The site addressed here on DNA-binding protein HU from Lactococcus posed a mixed chemical problem: a binder had to cover exposed aliphatic side chains on a helix while accommodating the amides, carboxylates and lysine beside them. None of the antibody Fv designs below was made or assayed, and all structures and binding effects are predictions.

Target sequence: MANKKDIVTEVAKKSHVTFKEAEVIVNNLLIEITETLIKGDAVKLTGFGKFEVRKRAERVGRNINTGETIKIKSTISPFFVPGTILNNAVKSGQKK

Starting design: VH: QVQLVQSGAEVKKPGSSVKVSCKASGGSNDVYHIHWVRQAPGQGLEYLGYIHHLFLNPNYNEKFKGRVTITADKSTSTAYMELSSLRSEDTAVYYCARVSIGRGGRYDFYWGQGTMVTVSS VL: DVVMTQSPLSLPVTLGQPASISCRSSQSLIDRSGYNDFYWFQQRPGQSPRRLIYKASDRDSGVPDRFSGSGSGTDFTLKISRVEAEDVGVYYCMQDLRRRLTFGQGTKLEIK

Folding the sequences together gives this model.
Amino acid sequence: MANKKDIVTEVAKKSHVTFKEAEVIVNNLLIEITETLIKGDAVKLTGFGKFEVRKRAERVGRNINTGETIKIKSTISPFFVPGTILNNAVKSGQKK
Amino acid sequence: QVQLVQSGAEVKKPGSSVKVSCKASGGSNDVYHIHWVRQAPGQGLEYLGYIHHLFLNPNYNEKFKGRVTITADKSTSTAYMELSSLRSEDTAVYYCARVSIGRGGRYDFYWGQGTMVTVSS
Amino acid sequence: DVVMTQSPLSLPVTLGQPASISCRSSQSLIDRSGYNDFYWFQQRPGQSPRRLIYKASDRDSGVPDRFSGSGSGTDFTLKISRVEAEDVGVYYCMQDLRRRLTFGQGTKLEIK
């Protein structure tokens, strides 16, 4: 499984920069996505996918142990929605 | 309540360096930046740069390229600004400010008390 | 960089009278969400700056309602409906459109 360090290493190699320079750039990318989502805005990377915030409304559930009706509070979560190009590329690669 | 406490006043000679600390206490688990701003006597506010508290990525005003270094230590909740090759025109009060990122673009601003740095022969 | 231009730079005001400060930015400060990344700060003598207004028109907590901000895009105004002695100080506009703060030159408010 590749981690951030592995990705930064390959980015540095392919871009002909140091690991430190690549790490700064990758971190800035992650920072901009993070702060954009915190502001409630989406990030669309054409040809790759979309980062967005989704709100799940307050709803009613049931306590499994007691059977009592309970309120489940609304939640806000970040999501990544892969674009069609990325999905198709992954499917094509797996068929071999 | 967020509080920012800066290190004490310093007197420096031209050509030397100064490192100002800014210790944060209180507050929430917000995502925030620590910004550094200075104010020469009788002058307006001048921006130096910031550091992201989570990723520890600094960003600098190009005017100070090569002379300013901004760092942070998560374990002590302390940010640092170091200015090298000091000149008399670097005499100023140096402020840190914590700026939180909020929904809808709102920012909470908390300022340190300021650190006087005097550069003289 | 975004240039912020304040006027006037010196503002002598009679106690109890209104005051108005203008700030113009070199580019629009409206972000993608439609909010102005524009702020007013007050710096009393010998003190750190204090935020008065964010989003161009929203008062910060604890700021008296005699302070009001208005404007959008490139032109912004801070108004004080009735100046009090405690309002003496320097007022700065500021923008943070790309996490790179720039400030106006400051407006020194004095009681004449």
């Amino acid at each position: 499984m590749a981690n951030k360090k592995d990705i930064v290493t390959e980015v540095a190699k392919k871009s002909h920069v140091t690991f430190k320079e690549a790490e700064v750039i990758v971190n800035n990318l992650l920072i901009e996505i993070t702060e954009t989502l915190i502001k409630g805005d989406a990030v669309k990377l054409t040809g790759f996918g979309k980062f967005e915030v989704r709100k799940r409304a307050e709803r009613v559930g049931r306590n499994i142990n007691t059977g009592e009706t309970i309120k489940i509070k609304s939640t806000i979560s970040p999501f990544f929605v892969p674009g069609t190009i990325l999905n198709n590329a992954v499917k094509s690669g797996q068929k071999k | 309540q967020v509080q920012l406490v800066q290190s004490g006043a310093e007197v420096k000679k031209p050509g030397s360096s100064v490192k100002v600390s800014c210790k944060a206490s209180g507050g929430s688990n917000d995502v925030y930046h620590i910004h550094w701003v200075r104010q020469a006597p009788g002058q307006g506010l001048e921006y130096l740069g910031y550091i992201h508290h989570l990723f520890l990525n600094p960003n600098y005003n190009e005017k100070f390229k090569g002379r300013v270094t901004i760092t942070a230590d998560k374990s002590t909740s302390t940010a640092y600004m170091e200015l090298s090759s000091l000149r008399s025109e670097d005499t100023a009060v140096y402020y840190c400010a914590r700026v939180s990122i909020g929904r809808g673009g709102r920012y909470d601003f908390y300022w340190g008390q300021g650190t006087m740095v005097t550069v003289s022969s | 960089d975004v240039v912020m231009t304040q006027s006037p730079l010196s503002l002598p005001v009679t106690l109890g009278q209104p005051a108005s400060i203008s700030c113009r930015s070199s580019q629009s400060l409206i972000d993608r969400s439609g909010y102005n990344d524009f702020y007013w700060f007050q710096q009393r003598p010998g003190q750190s700056p204090r935020r008065l207004i964010y989003k161009a028109s929203d008062r910060d907590s604890g700021v008296p309602d005699r302070f009001s901000g208005s404007g959008s895009g490139t032109d912004f105004t801070l108004k004080i409906s009735r100046v009090e002695a405690e309002d003496v100080g320097v007022y700065y506009c500021m923008q943070d459109l790309r996490r790179r703060l720039t400030f106006g030159q400051g407006t020194k408010l004095e009681i004449k």

Residues were numbered sequentially along each chain. In the starting model, heavy-chain Phe55 lay against target Asn27, Leu30 and Ile31, and heavy-chain Asn57 hydrogen-bonded to target Asn27, Asn28 and the Val24 backbone. Heavy-chain His33 and His52 and light-chain Arg99 converged on target Glu35. Farther along, heavy-chain Val31 and Ile101 covered target Ile38, and light-chain Arg32 paired with target Asp41. This design served as the current lead until another outranked it.

Heavy-chain p.Val31Ile + p.Phe55Gln + p.Gly105Arg was predicted to weaken binding greatly. No reliable pose emerged, so the new contacts were unknown. Glutamine may have been a poor substitute for the ring covering target Leu30 and Ile31, but its effect could not be separated from the added bulk at the other two positions.

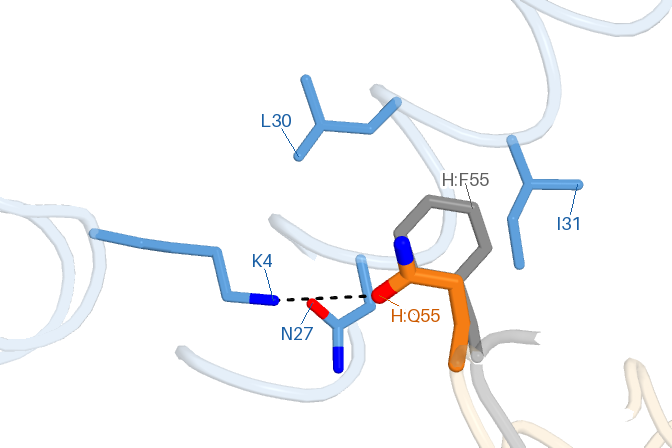
Heavy-chain p.Phe55Gln, with the old side chain in gray, the new one in orange, and target Lys4, Asn27, Leu30 and Ile31 in blue. Dashes in these pictures mark polar contacts in a single prediction; the discussion ignores those that don't recur across predictions.

Heavy-chain p.His33Trp + light-chain p.Arg32Ser was expected to enhance affinity, and this design became the current lead. Heavy-chain Trp33 rested on target Ile31, whereas histidine had hydrogen-bonded to Glu35. The light-chain salt bridge to target Asp41 disappeared, as did the bond from heavy-chain His52 to target Glu35, while heavy-chain Val31 gained contact with target Thr34. Added nonpolar burial plausibly outweighed the polar losses, although neither edit was examined alone.

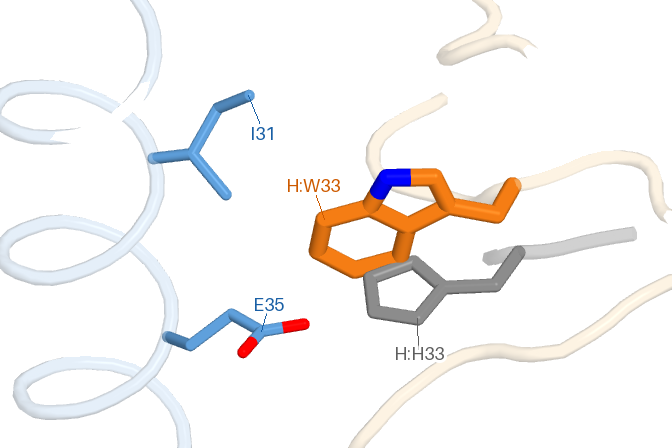
Heavy-chain p.His33Trp beside target Ile31 and Glu35.

Relative to that lead, heavy-chain p.Phe55Tyr + p.Ile101Asn + p.Tyr107Phe was predicted to weaken binding. Tyr55 still covered target Leu30 and Ile31 and hydrogen-bonded to Thr34, but left Asn27. Asn101 offered a hydrogen bond to target Glu35 in place of isoleucine's packing across Glu35, Ile38 and Lys39, and Phe107 made no lasting contact. The new hydrogen bonds apparently did not repay the lost packing.

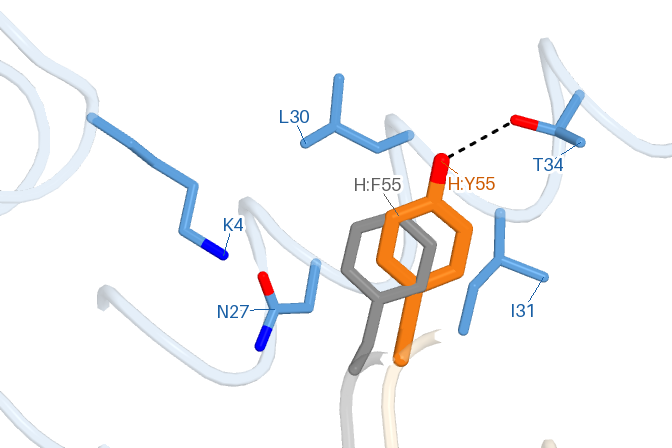
Heavy-chain p.Phe55Tyr with target Lys4, Asn27, Leu30, Ile31 and Thr34.

The design carrying heavy-chain p.Val31Tyr + light-chain p.Arg99Lys was expected to reduce affinity. In the current lead, the valine touched target Thr34 and Ile38, and the arginine bridged Glu32 and Glu35. The variant could not be placed with confidence. Lysine retains the charge but may span two carboxylates less well than a guanidinium group; a poor fit of the tyrosine was also possible.

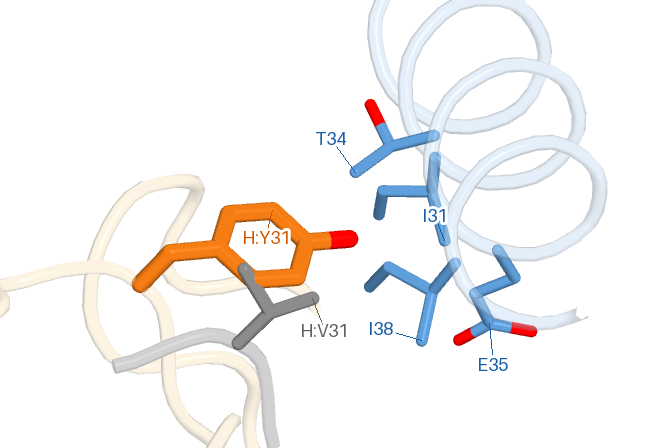
Heavy-chain p.Val31Tyr near target Ile31, Thr34, Glu35 and Ile38.

Heavy-chain p.Asn57Val + p.Gly104Thr was predicted to weaken binding. Asn57 had leaned on target Val24 and hydrogen-bonded to Asn28, whereas valine, with no polar side-chain group, settled against Asn27 and Ile31. Thr104 lost the glycine's glancing contact with target Lys39. The missing amide was a plausible cost on this asparagine-bearing stretch of helix.

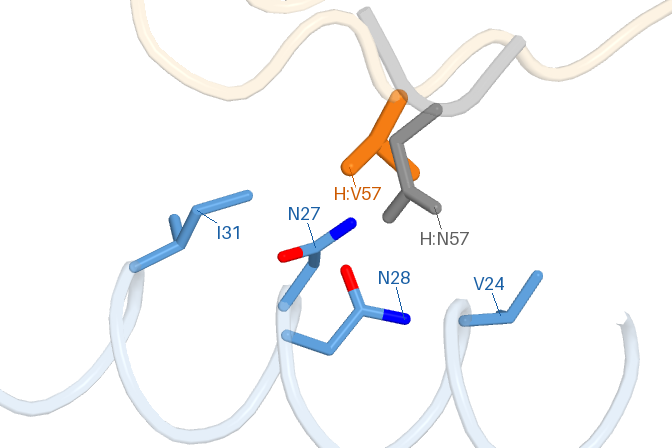
Heavy-chain p.Asn57Val among target Val24, Asn27, Asn28 and Ile31.

Combining heavy-chain p.Asn57Thr + p.Arg103Gly was expected to reduce affinity, and gave no dependable pose. Threonine is polar but may be too short to reproduce the asparagine's bond to target Asn28. Arg103 had only grazed target Ile38, although glycine there could have loosened CDR-H3.

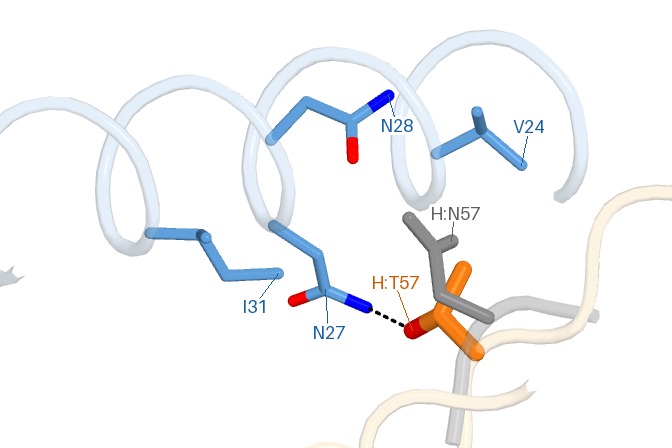
Heavy-chain p.Asn57Thr with target Val24, Asn27, Asn28 and Ile31.

Heavy-chain p.Phe55Tyr + p.Arg103Tyr was predicted to leave binding essentially unchanged, and the current lead was retained. Tyr55 preserved the phenylalanine's contacts with target Asn27, Leu30 and Ile31. Tyr103 reached target Gly40, and heavy-chain Gly104 formed a main-chain hydrogen bond with target Lys39. Either both edits were nearly neutral or their effects offset each other.

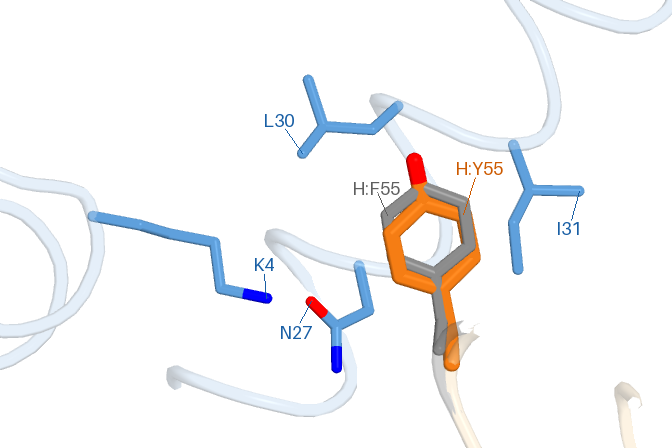
Heavy-chain p.Phe55Tyr beside target Lys4, Asn27, Leu30 and Ile31.

The pairing of heavy-chain p.Phe55Tyr + p.Asn57Thr was expected to reduce affinity. It altered the neighboring residues that together covered the target helix from Val24 to Ile31, and the resulting pose was uncertain. Because Tyr55 had been tolerated in the preceding design, suspicion fell on the loss of Asn57 and its hydrogen bond to target Asn28.

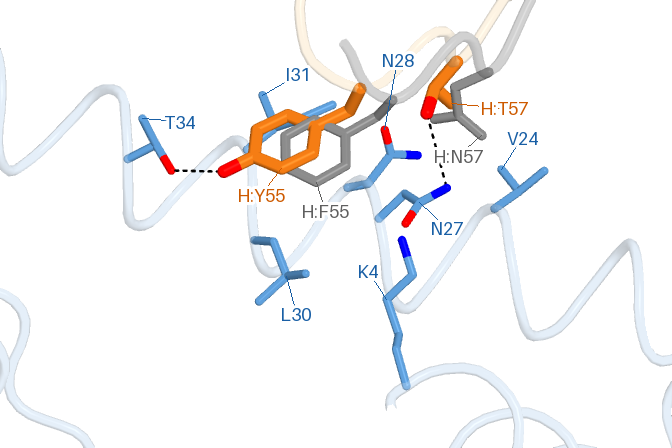
Heavy-chain p.Phe55Tyr + p.Asn57Thr with target residues including Val24, Asn27, Asn28, Leu30 and Ile31.

Heavy-chain p.Ile101Pro + p.Arg103Lys was predicted to weaken binding. Ile101 had spanned target Glu35, Ile38 and Lys39, while Arg103 was peripheral. Proline has less reach and restricts the backbone, which might have disturbed CDR-H3 in this sequence context, but without a trustworthy pose the cause remained open.

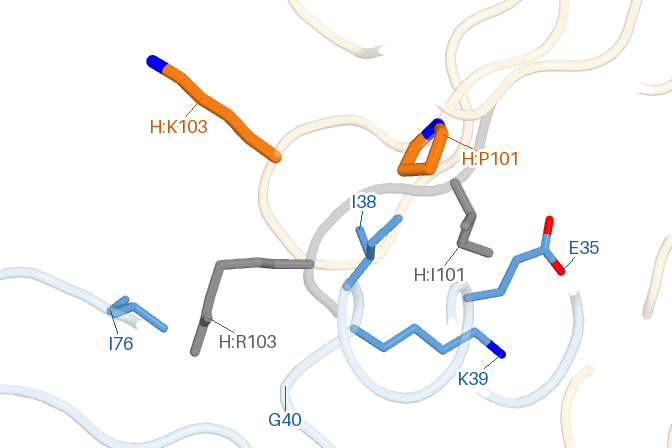
Heavy-chain p.Ile101Pro + p.Arg103Lys overlaid on the current lead's pose, with target Glu35, Ile38, Lys39, Gly40 and Ile76.

Introducing heavy-chain p.Asn57Glu + p.Arg103Glu was expected to reduce affinity. Glu57 contacted target Val24, Asn27 and Ile31 and hydrogen-bonded to Asn27 instead of Asn28, while Glu103 had no stable partner. The binder shifted, gaining light-chain contacts with target Lys39 and Asp41 but losing the packing of heavy-chain Val31, Trp33 and Ile101 on target Thr34, Ile31 and Glu35, respectively. Gains at the edge seemed not to replace losses at the center.

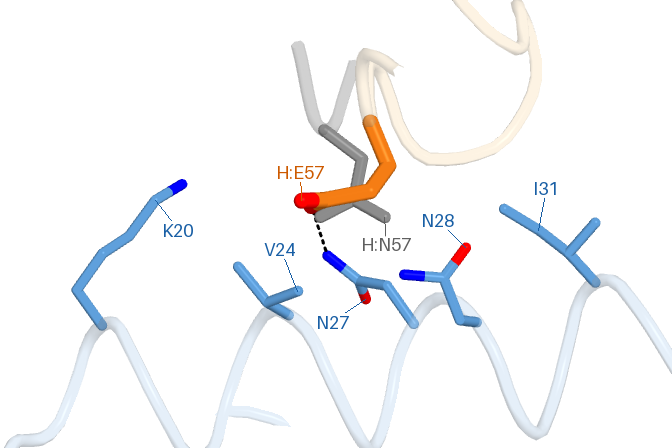
Heavy-chain p.Asn57Glu near target Lys20, Val24, Asn27, Asn28 and Ile31.

Heavy-chain p.Phe55Trp + light-chain p.Arg99Ser was predicted to weaken binding severely, and no credible pose was obtained. Serine could not replace the arginine's salt bridges to target Glu32 and Glu35. The indole may also have been too large for the phenylalanine's place over target Leu30 and Ile31, and the two explanations were not distinguished.

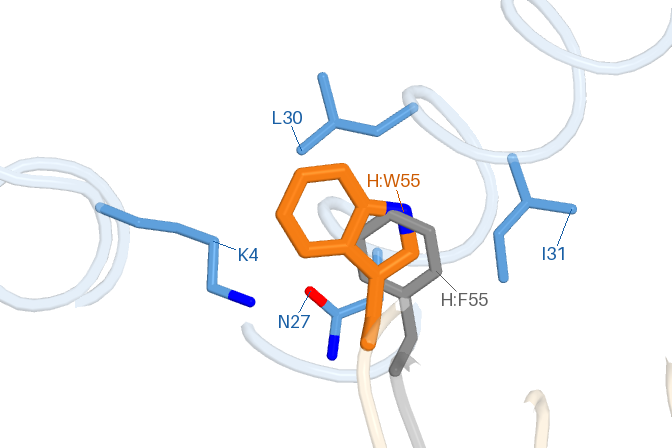
Heavy-chain p.Phe55Trp with target Lys4, Asn27, Leu30 and Ile31.

The design with heavy-chain p.Ile101Pro + p.Arg106Gly was expected to reduce affinity, and its placement on the target was unresolved. It lacked the isoleucine that had covered target Glu35, Ile38 and Lys39. Arg106 had made no persistent target contact, so any effect of the glycine was probably indirect, perhaps through loop shape or charge.

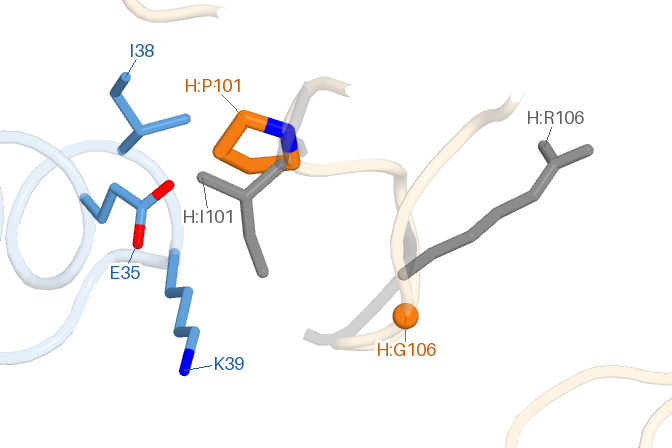
Heavy-chain p.Ile101Pro + p.Arg106Gly overlaid on the current lead's pose, with target Glu35, Ile38 and Lys39.

Heavy-chain p.Val31Phe + p.Arg103Tyr + light-chain p.Asp37Arg was predicted to strengthen binding, and all three edits were carried forward. Phe31 extended the valine's footprint on target Thr34 and Ile38 to Ile31 and Glu35. Tyr103 lay on target Gly40, while target Lys39 gained a backbone hydrogen bond with heavy-chain Gly104 and packing from light-chain Tyr35. Light-chain Arg37 replaced a noncontacting aspartate and sat near the like charge of that lysine, which offered no evident benefit. Broader aromatic coverage was a reasonable explanation, though no edit was isolated.

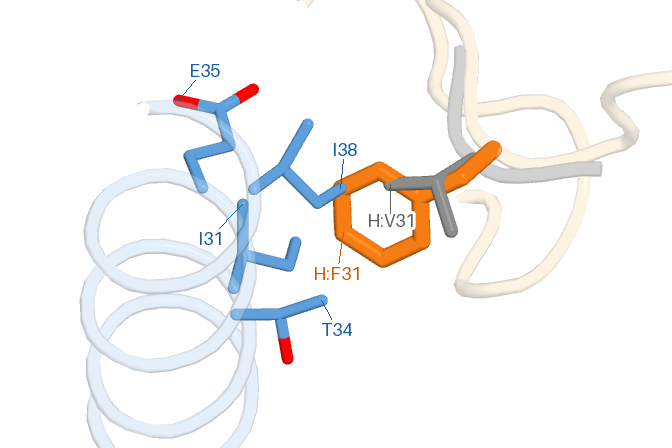
Heavy-chain p.Val31Phe beside target Ile31, Thr34, Glu35 and Ile38.

Against this new lead, heavy-chain p.Phe31Leu + p.Phe55Ser + p.Gly105Asp was expected to reduce affinity sharply. The edits removed two rings that together covered the target helix from Asn27 to Ile38, and put a carboxylate where glycine had brushed target Lys39. Loss of hydrophobic surface was a likely cause, but the model was too uncertain to show it.

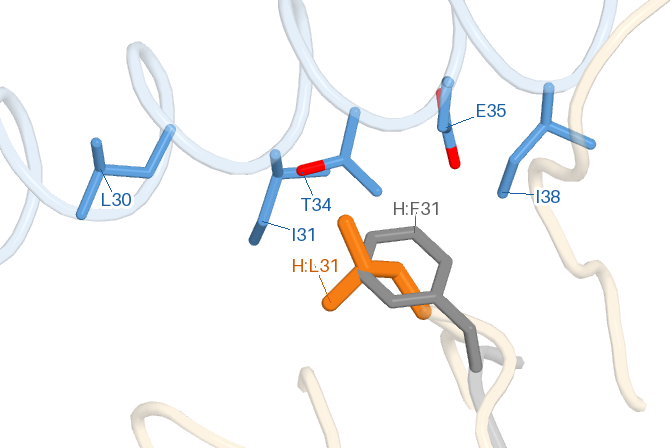
Heavy-chain p.Phe31Leu overlaid on the current lead's pose, with target Leu30, Ile31, Thr34, Glu35 and Ile38.

Heavy-chain p.Ile101His + p.Tyr103Gln was predicted to weaken binding. His101 kept contact with target Glu35 and Ile38 and hydrogen-bonded to the former, but no longer reached Lys39. Gln103 left target Gly40, and the hydrogen bonds from heavy-chain Gly104 to target Lys39 and from heavy-chain Trp33 to target Glu35 were lost. This suggested that the tyrosine had helped hold CDR-H3 against the end of the helix.

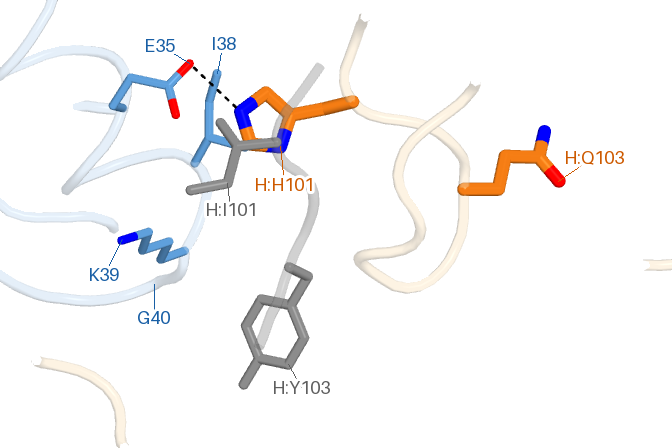
Heavy-chain p.Ile101His + p.Tyr103Gln with target Glu35, Ile38, Lys39 and Gly40.

Together, heavy-chain p.Gly104Leu + light-chain p.Tyr35Glu were expected to reduce affinity. Leu104 only skimmed target Ile38 and Lys39, without the glycine's backbone hydrogen bond. The new glutamate lost the tyrosine's packing on that lysine and formed no stable ion pair with it. Light-chain Asp31 and Ser33 also released the lysine, implying that local fit mattered more than another negative charge.

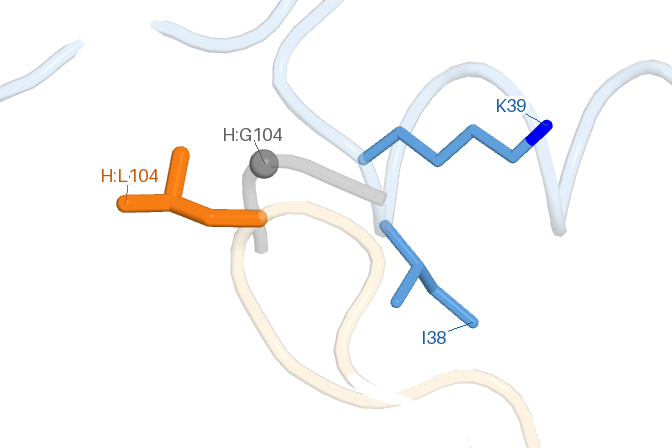
Heavy-chain p.Gly104Leu near target Ile38 and Lys39.

Heavy-chain p.Trp33Phe + p.Ile101Pro was expected to enhance affinity, and the design became the current lead. Phe33 stayed on target Ile31 without the indole's hydrogen bond to Glu35, and Pro101 retained target Glu35 and Ile38 but not Lys39. Heavy-chain Tyr107 now packed against and hydrogen-bonded to target Glu35, possibly because the smaller residues made room, and heavy-chain Asn57 bonded to the target Val24 backbone. Proline had appeared in two less favorable designs, so its effect may have depended on its neighbors, or their other edits were responsible.

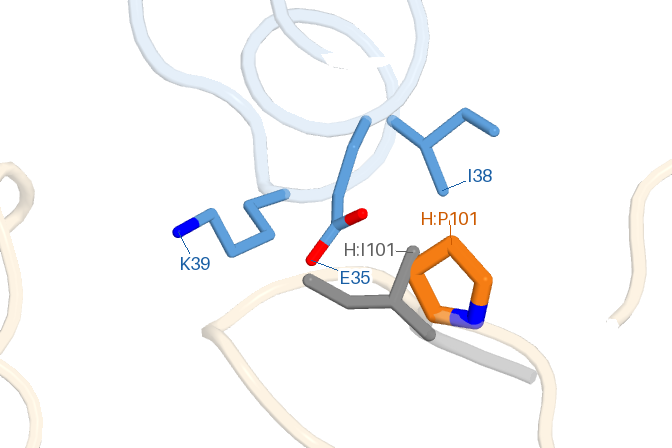
Heavy-chain p.Ile101Pro beside target Glu35, Ile38 and Lys39.

Heavy-chain p.Asn57Gln + light-chain p.Ser33His was predicted to weaken binding. The longer amide hydrogen-bonded to target Asn27 and Asn28 but lost the bond to the Val24 backbone. The histidine contacted target Thr36, Lys39 and Asp41, trading serine's hydrogen bonds with the latter two for one with Thr36. Although heavy-chain Tyr103 and Tyr107 gained contacts with target Lys39, light-chain Asp31 and Arg37 lost their respective salt bridges to target Lys39 and Glu35, which may have cost more.

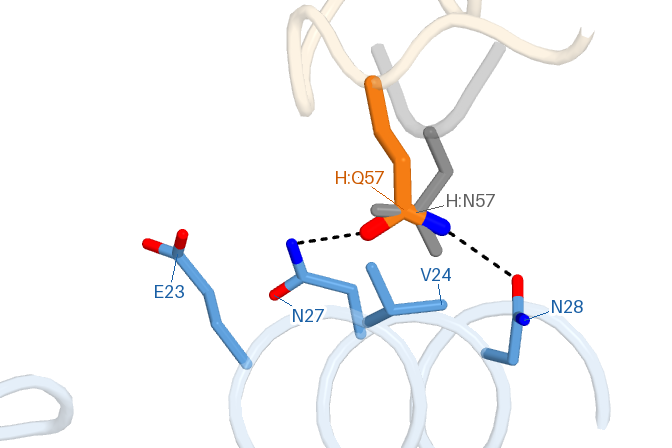
Heavy-chain p.Asn57Gln with target Glu23, Val24, Asn27 and Asn28.

The best design overall carried heavy-chain p.Val31Phe + p.His33Phe + p.Ile101Pro + p.Arg103Tyr and light-chain p.Arg32Ser + p.Asp37Arg. It was predicted to bind far more strongly than the starting design, with an interface modelled at moderate confidence.

Final design: VH: QVQLVQSGAEVKKPGSSVKVSCKASGGSNDFYFIHWVRQAPGQGLEYLGYIHHLFLNPNYNEKFKGRVTITADKSTSTAYMELSSLRSEDTAVYYCARVSPGYGGRYDFYWGQGTMVTVSS VL: DVVMTQSPLSLPVTLGQPASISCRSSQSLIDSSGYNRFYWFQQRPGQSPRRLIYKASDRDSGVPDRFSGSGSGTDFTLKISRVEAEDVGVYYCMQDLRRRLTFGQGTKLEIK

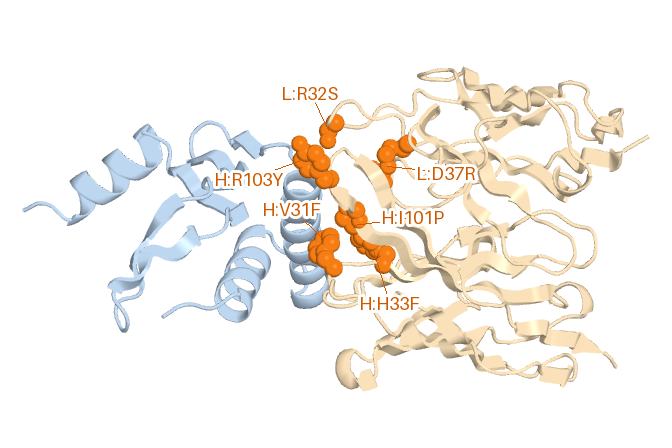
The whole final complex, with the target in pale blue, the binder in pale orange and side chains that differ from the start as orange spheres.

Overall, the predictions favored aromatic coverage of the target's Leu30, Ile31 and Ile38 surface by phenylalanines at heavy-chain positions 31, 33 and 55, with a compact nonpolar residue at 101. Near target Val24 and Asn28, they favored the short amide of heavy-chain Asn57, as every design replacing it ranked lower. Target Glu35 was best met by heavy-chain Tyr107 and light-chain Arg37 and Arg99, the last also pairing with target Glu32. Around target Lys39, Gly40 and Asp41, the preferred arrangement combined heavy-chain Tyr103 and Gly104 with light-chain Asp31, Ser33 and Tyr35. Because edits always came in groups, these preferences remained inferences. With that limit, the models argued against nonaromatic polar residues at heavy-chain 55, polar residues at heavy-chain 101, added bulk at heavy-chain 104, replacing light-chain Arg99, and trading central packing for peripheral hydrogen bonds.